# A minibinder on the helical face of a CASTOR ACT domain-containing protein

The surface covered by the binder is formed by two helical segments of a CASTOR ACT domain-containing protein and the loops that follow them. It offers a hydrophobic patch of isoleucine, alanine and phenylalanine side chains, bordered by polar and charged groups. All structures and outcomes here came from computational prediction, and real binding may differ.

Target sequence: MTEKIEDVIKTSSILIHPGRYIYLKTTDKNLANHFFVSQDKDETSIVTEEKNLNSVKYSDSVGWFKLIEIKLSVPFLQGFLSRVIKPIADAGFNTLIVSTFSKDYILIKENNIKEVTIILKQMGFKEVIEQ

Starting binder, 93 residues: ESRLKRLLKILLKAIIDSIKDFSDDDEEVKALKKIAKKALKVVEKADDDEDDDDLKKKVAKALADVAKLWNSSDPKVKRVKEQLNDIFEYVSN

Computed backbone of the complex, before any changes:
């Protein structure tokens, strides 16, 4: 049975992580201890917290970002990401999205986090936690 | 249109839409509807390039009475009050 997005949101949580994150391109062979590593045929990209930056060599970077974790109560819910992203985009804010098996994450430029947090608080999540 | 004006319009329109079907017999609901609509009118009347601090001050004045409302036991009404107060805190800082 397909659950309604609004019902799942009411039982899901948002966590705004402390610190700030950077998105970088690297040829470093040691890729351990970073939040997110992705690789295609052209490049390796890393999302990592500021404190880990000294441990990696990189050629390009974009930042700084705040990391928003979406703790969805039902995994793989169809249409959930679009339901969260659309209000943010409508307000004029860019997002980068990364996902693990169990969770979705949003990267927001640090100077936009106050506005995006208000948008998230209005969506009806069980809780929105700022760490 | 400034990003602030766009943000405030989106937030206030969503709140007004969420409470439009609540009964006006509840005096707190009536007050919340009035406050939200007043704030939206302030935002809609602002010039597209109005200074952000000036717009924030006008919206803060329109929302100031939210803090004086009674605490409703209805969770839906309480959520709307919290949403308006979140906007008030944002524009006040």
């Amino acid at each position: 049975m397909t659950e309604k997005i609004e019902d799942v949101i009411k039982t899901s949580s948002i966590l705004i992580h402390p610190g700030r994150y950077i998105y970088l391109k690297t040829t470093d062979k040691n890729l351990a201890n970073h939040f997110f590593v992705s690789q295609d045929k052209d490049e390796t990209s890393i999302v990592t917290e500021e404190k880990n930056l000294n441990s990696v060599k990189y050629s390009d970077s974009v930042g700084w970002f705040k990391l928003i974790e979406i703790k969805l109560s039902v995994p793989f819910l169809q249409g959930f990401l679009s339901r969260v992203i659309k209000p943010i985009a409508d307000a004029g804010f860019n997002t980068l999205i990364v996902s693990t098996f169990s969770k979705d994450y949003i990267l927001i430029k640090e100077n936009n986090i106050k506005e995006v947090t208000i948008i998230l608080k209005q969506m009806g999540f069980k809780e929105v936690i700022e760490q | 249109e400034s990003r602030l004006k766009r943000l405030l319009k989106i937030l206030l329109k969503a709140i007004i839409d969420s409470i439009k079907d609540f009964s006006d017999d509840d005096e707190e609901v009536k007050a919340l509807k009035k406050i939200a609509k007043k704030a939206l009118k302030v935002v809609e009347k602002a010039d597209d390039d109005e200074d952000d601090d000036d717009l924030k001050k006008k919206v803060a004045k329109a929302l100031a009475d939210v803090a004086k409302l009674w605490n409703s036991s209805d969770p839906k009404v309480k959520r709307v009050k919290e949403q308006l107060n979140d906007i008030f805190e944002y524009v006040s800082n």

Helix 1 of the binder lay across the patch, with Leu7, Ile10 and Leu11 along its contact face. Helix 4 ran beside it, its Gln83 hydrogen-bonded to the backbone of the target's Gln122. Each variant was built from and compared with the working design, the best found up to that point.

## Around the target's Glu115 and Gln122

The first variant combined Ile87→Gln and Tyr90→Leu in binder helix 4. Ile87 had only grazed the target's Gln122, while Tyr90 had hydrogen-bonded to its Glu115 and rested against Glu115 and Ile118. Predicted affinity was far lower, and the starting design stayed. No reliable binding arrangement emerged. Leucine lacks both the ring and the hydroxyl of tyrosine, a plausible cause, although Gln87 may have contributed.

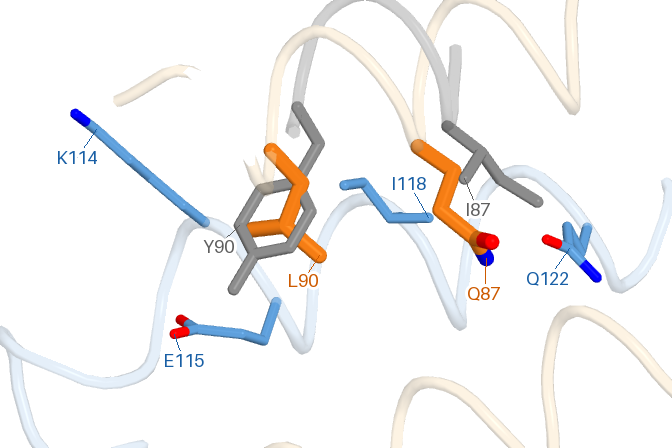
Tyr90→Leu and Ile87→Gln beside the target's Lys114, Glu115, Ile118 and Gln122, with old side chains gray, new ones orange and target residues blue. In every panel, a dashed line is a polar contact in that particular model; some don't hold up in repeat predictions, and the text doesn't count them.

Ile15→Thr in helix 1 was paired with Ile87→His. Both isoleucines had faced the target's Gln122, Ile15 the more closely. The variant scored far below the working design and was discarded. Its placement on the target was uncertain; two more polar side chains may have weakened the nonpolar cover around Gln122.

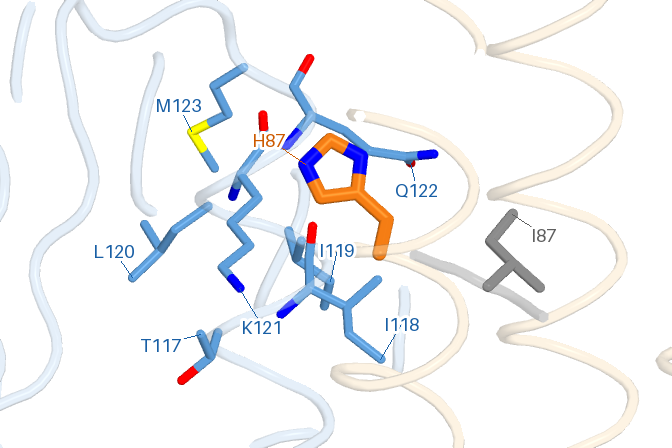
Ile87→His near the target's Ile118, Lys121 and Gln122, with the variant laid onto the earlier design's pose.

## Helix 1 over the hydrophobic patch

Arg6→Ala and Leu11→Ile came next. Arg6 had brushed the target's Asp90, Ala91 and Gly92, and Leu11 had nestled against its Ile118, Ile119 and Gln122. The modelled interface deteriorated, so neither mutation was kept. Without a dependable pose, the loss of arginine's reach could not be separated from the effect of isoleucine, which branches close to the backbone.

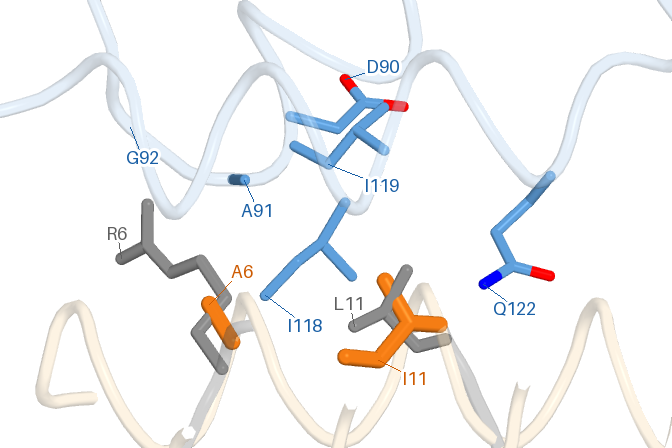
Leu11→Ile and Arg6→Ala with the target's Asp90, Ala91, Gly92, Ile118, Ile119 and Gln122.

Leu7→Met was combined with Leu11→Ala. Leu7 had lain against the target's Glu115 and Ile119, one helical turn from Leu11 and its contacts with Ile118, Ile119 and Gln122. This variant was expected to be a stronger binder and became the working design. Met7 additionally reached the target's Phe93, while Ala11 made only light contact with Ile118 and Gln122. Binder Gln83 exchanged its hydrogen bond to the Gln122 backbone for bonds to the Lys121 backbone and the Gln122 side chain, and binder Asp86 formed a salt bridge with Lys121. A longer side chain next to a smaller one may have let both helices settle more snugly.

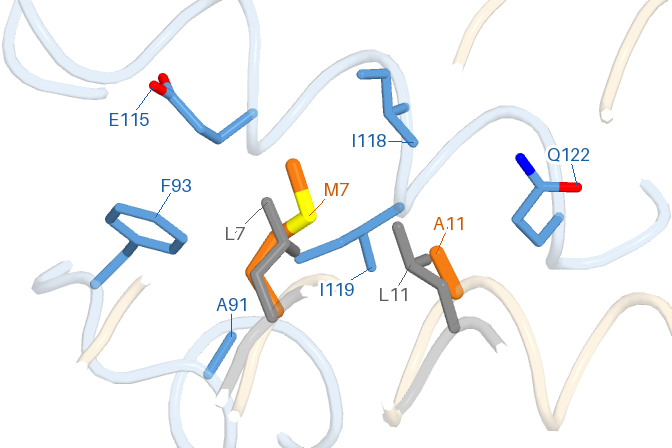
Leu7→Met and Leu11→Ala with the target's Ala91, Phe93, Glu115, Ile118, Ile119 and Gln122.

## The rim of the site

Arg79→Gln altered a helix 4 residue that had just reached the target's Lys126. Predicted affinity was essentially unchanged, and arginine stayed. Gln79 skimmed the target's Phe125, and binder Met7 added contact with Ile118. So marginal a position apparently mattered little.

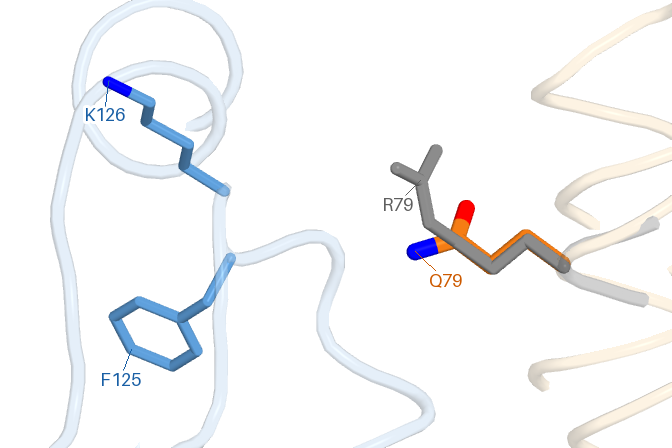
Arg79→Gln near the target's Phe125 and Lys126.

At the opposite rim, Arg6→Ile replaced a side chain that now leaned on the target's Ala91. The variant scored below the working design and was dropped. Ile6 still met Ala91, but binder Met7 lost the target's Phe93 and binder Tyr90 lost its Lys114. Long, polar arginine may suit this edge, lined with backbone carbonyls, better than a short nonpolar group.

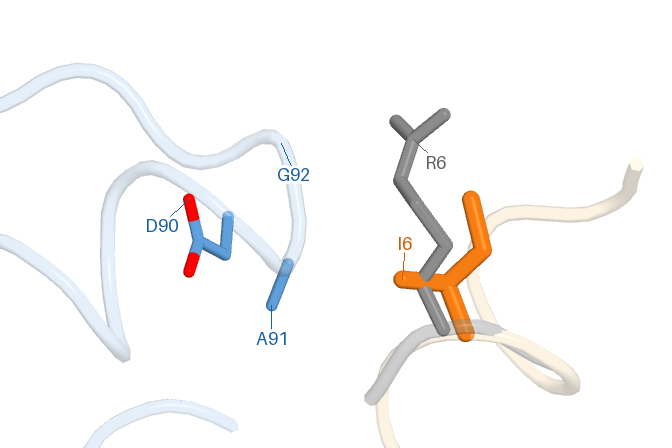
Arg6→Ile beside the target's Asp90, Ala91 and Gly92.

## The central turns of helix 1

Ala11→Lys lengthened the binder residue lying lightly against the target's Ile118 and Gln122. A much weaker binder was predicted, and alanine remained. The model could not place the variant with confidence. Lysine probably crowded the interface and brought a charge close to the target's isoleucines.

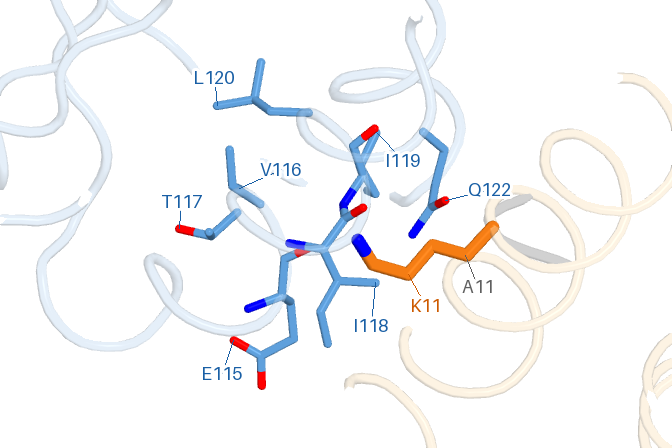
Ala11→Lys near the target's Glu115, Ile118, Ile119 and Gln122, with the variant laid onto the earlier design's pose.

Ile10→Thr and Ile15→Val shortened two side chains, the first of which had covered the target's Asp90 and Ala91 and the second its Gln122. The modelled interface deteriorated sharply, and both were rejected. Thr10 touched the target's Pro87 instead, and Val15 scarcely reached Gln122. Binder Arg3 gained a hydrogen bond to Asn112 and Met7 a contact with Ile118, but helix 4 lost its hydrogen bond and salt bridge to Lys121. Thinner nonpolar packing may have shifted the binder.

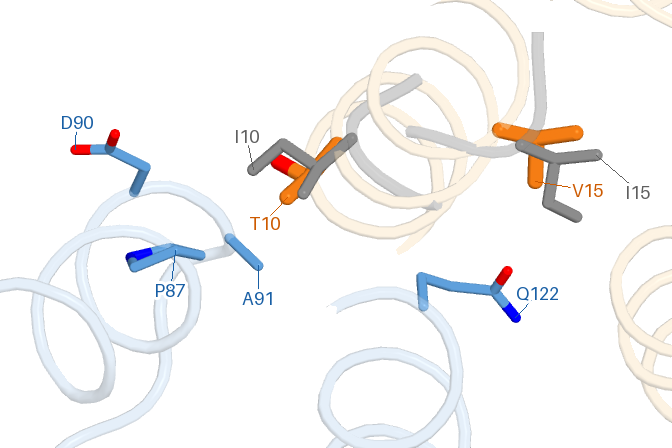
Ile10→Thr and Ile15→Val with the target's Pro87, Asp90, Ala91 and Gln122.

Met7→Phe changed the residue in contact with the target's Phe93, Glu115 and Ile119. Predicted affinity was much higher, and Phe7 entered the working design. The ring kept those partners and added Ile118. Binder Arg6 now met the target's Gly92, and the Ala11 backbone hydrogen-bonded to Gln122, although Gln83 lost its bond to that side chain and Tyr90 its contact with Lys114. A broad, rigid ring likely filled the hydrophobic patch better than leucine or methionine.

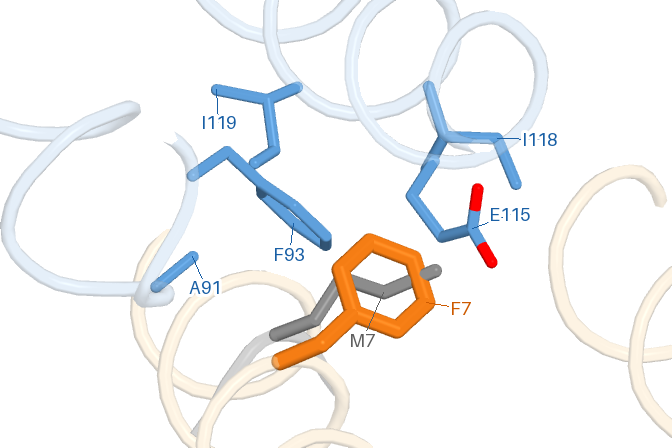
Met7→Phe among the target's Ala91, Phe93, Glu115, Ile118 and Ile119.

Arg3→Ile was then tried with Phe7→Lys. Arg3 had hydrogen-bonded to the backbone of the target's Gly92 and lain against its Phe93, while Phe7 had occupied the patch. The variant scored far below the working design, which stood. No credible pose was found. A charge in place of the ring was the likelier cause, though position 3 also lost its hydrogen-bonding group.

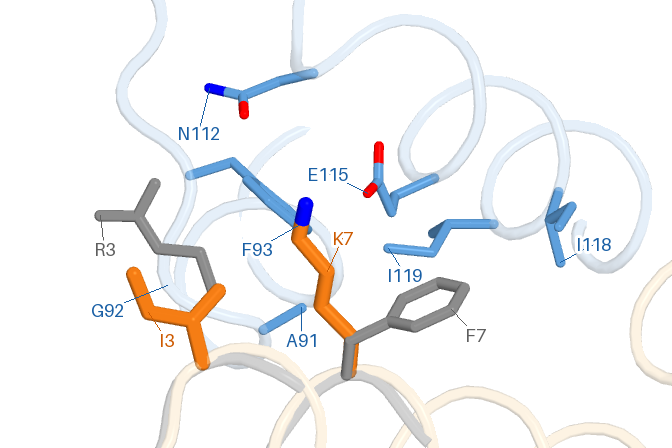
Phe7→Lys and Arg3→Ile near the target's Gly92, Phe93, Glu115, Ile118 and Ile119, with the variant laid onto the earlier design's pose.

## The two flanks of the patch

In helix 4, Asp86→Pro accompanied Tyr90→Val. Asp86 had formed the salt bridge with the target's Lys121, and Tyr90 had held Glu115 and Ile118. Predicted affinity fell steeply, and the pair was set aside. Pro86 touched Ile118 and Val90 touched Glu115, but the salt bridge and the tyrosine's hydrogen bond were gone. Binder Gln83 also lost Lys121 and Gln122, and Arg6 lost Gly92. Proline may have distorted the helix, compounding the loss of polar contacts.

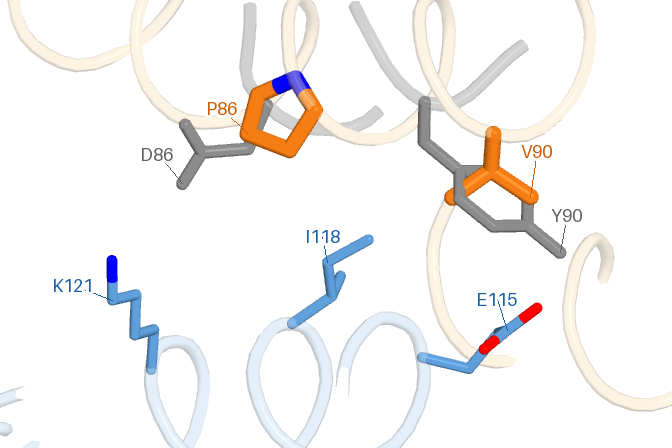
Tyr90→Val and Asp86→Pro with the target's Glu115, Ile118 and Lys121.

On the other flank, Arg3→Gln was joined by Ile10→Val. Arg3 had engaged the target's Gly92 and Phe93, and Ile10 its Asp90 and Ala91. The modelled interface improved, and both mutations were carried forward. Gln3 rested on Gly92 and Phe93 without the hydrogen bond, Val10 reached Pro87 as well as Asp90 and Ala91, and binder Arg6 left Gly92. Smaller side chains may have allowed a closer fit, with valine staying nonpolar where the similarly sized threonine had not, but neither mutation was tested alone.

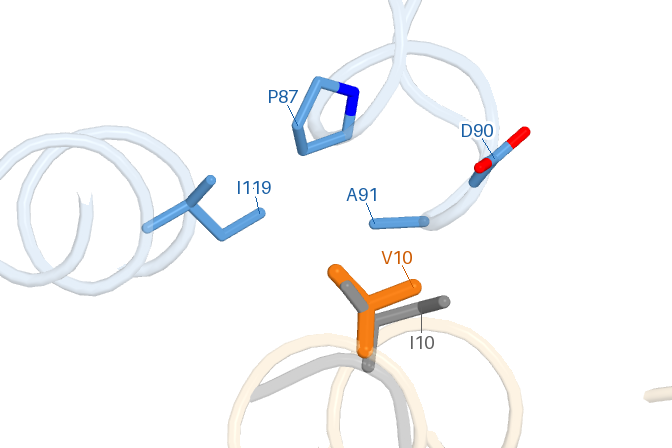
Ile10→Val with the target's Pro87, Asp90, Ala91 and Ile119.

## Beyond the contact surface

Asp17→Glu in helix 1 and Glu82→Gln in helix 4 involved residues with no lasting target contact. The variant scored level with the working design and was not adopted. The replacements also stayed clear of the target, which probably explained the tie.

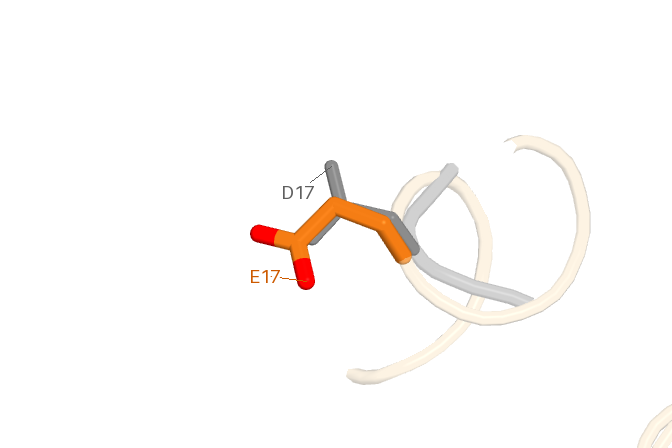
Asp17→Glu, with no target residue close enough to be drawn.

Ser73→Asp introduced a charge at a binder loop position that had no regular partner on the target. Predicted affinity held steady, and serine was retained. Asp73 found no partner either.

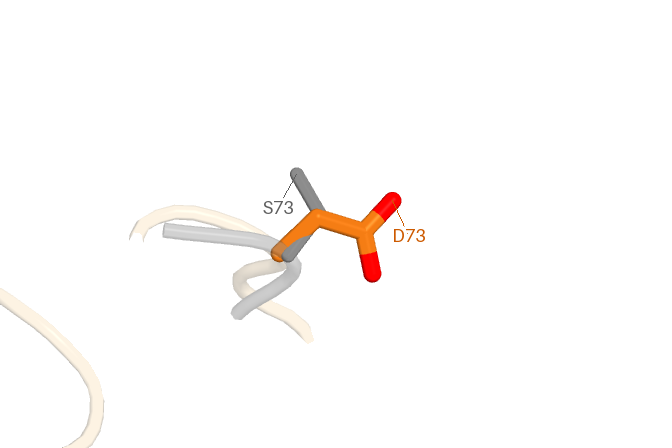
Ser73→Asp, with no target residue near enough to be shown.

Ile16→Val in helix 1 and Ala67→Val in helix 3 likewise changed residues outside the interface. The variant was expected to bind about as well, and the working design stood. Neither valine engaged the target. Binder Ala14 and Ile15 slipped off the target's Gln122, evidently at little cost.

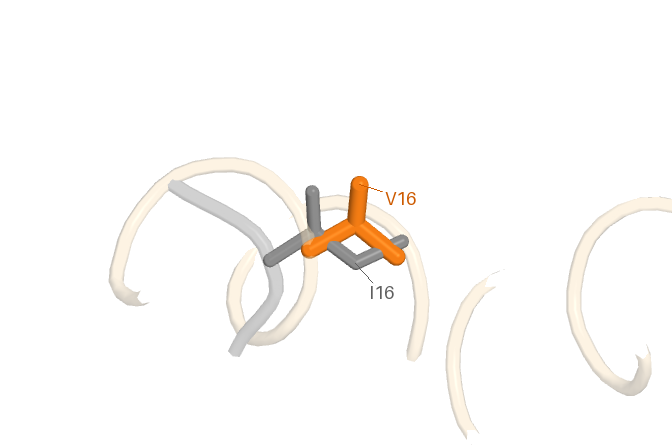
Ile16→Val, with no target residue within drawing range.

## The contact face of helix 1

Ala11→Ile and Ile15→Phe enlarged two residues facing the target's Gln122, which Ala11 had bonded through its backbone and Ile15 had leaned against. Predicted affinity was lower, and neither was kept. Ile11 retained the hydrogen bond and added contact with Ile118, but Phe15 hardly met Gln122. Binder Val10 lost Pro87 and Ala14 lost Gln122, suggesting that the added bulk eased the helix away from the target.

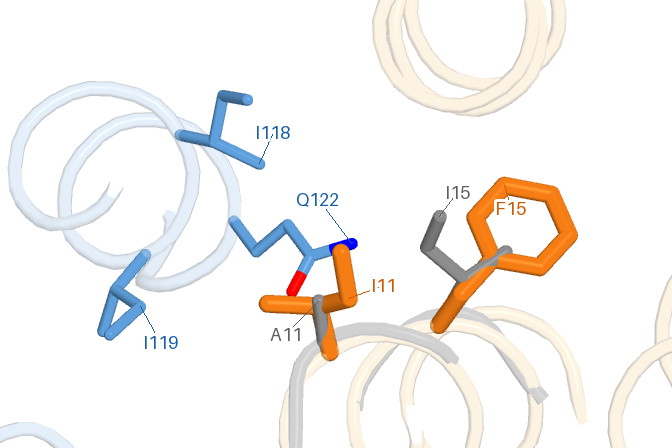
Ala11→Ile and Ile15→Phe with the target's Ile118, Ile119 and Gln122.

Phe7→Glu was combined with Val10→Phe. Phe7 had spanned the target's Phe93, Glu115, Ile118 and Ile119, and Val10 had fitted against its Pro87, Asp90 and Ala91. The variant scored far below the working design and was discarded. Its position on the target was unresolved. Glutamate probably suited neither the nonpolar patch nor the like charge of Glu115, and Phe10 may have been too large.

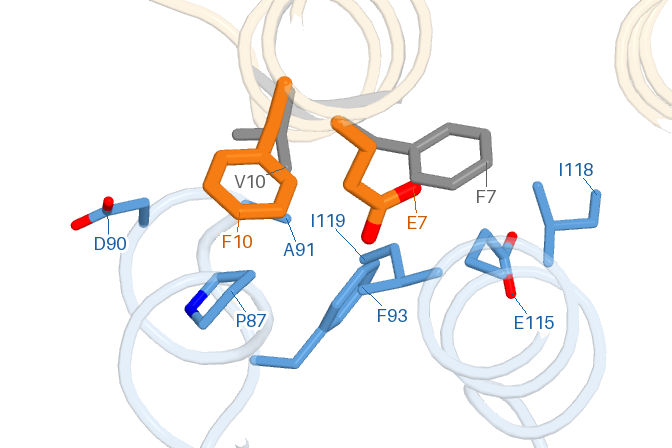
Phe7→Glu and Val10→Phe near the target's Pro87, Asp90, Ala91, Phe93, Glu115, Ile118 and Ile119, with the variant laid onto the earlier design's pose.

## The interface as a whole

The best design carried Arg3→Gln, Leu7→Phe, Ile10→Val and Leu11→Ala. It had a confidently modelled interface and was expected to be a much stronger binder than the start.

Final binder: ESQLKRFLKVALKAIIDSIKDFSDDDEEVKALKKIAKKALKVVEKADDDEDDDDLKKKVAKALADVAKLWNSSDPKVKRVKEQLNDIFEYVSN

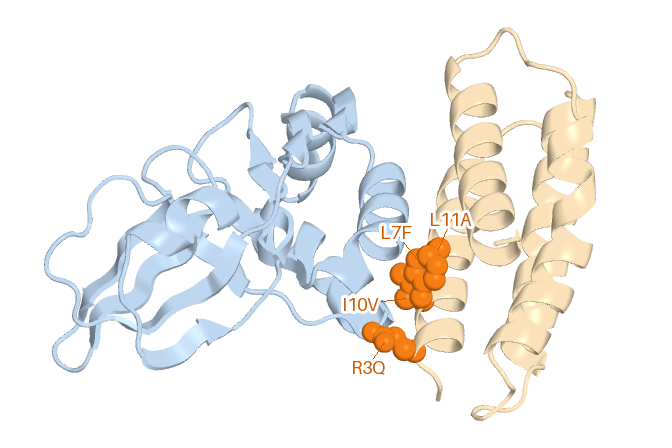
The final complex, with the target pale blue, the binder pale orange and side chains that differ from the start as orange spheres.

The predictions favored an aromatic ring at binder position 7, covering the target's Phe93, Glu115, Ile118 and Ile119; this was the clearest gain from a single mutation. Around it they favored compact residues: valine at 10 against Pro87, Asp90 and Ala91, and alanine at 11, its backbone bonded to Gln122. Binder Ala14 and Ile15 also lay against Gln122, and Gln3 covered Gly92 and Phe93.

At the edges, the preferred design had side chains able to make hydrogen bonds. Binder Arg6 bonded to the backbone of the target's Ala89 and Asp90, Gln83 to the backbone of Lys121, and Tyr90 to Glu115 while shielding Ile118.

The predictions disfavored lysine at binder position 11 and isoleucine at 6. On the less certain evidence of paired mutations, they also argued against charge at 7, polar or bulky residues at 10, added bulk at 11 and 15, proline at 86, and replacing Ile15, Ile87 or Tyr90. Mutations away from the contact surface made no appreciable difference.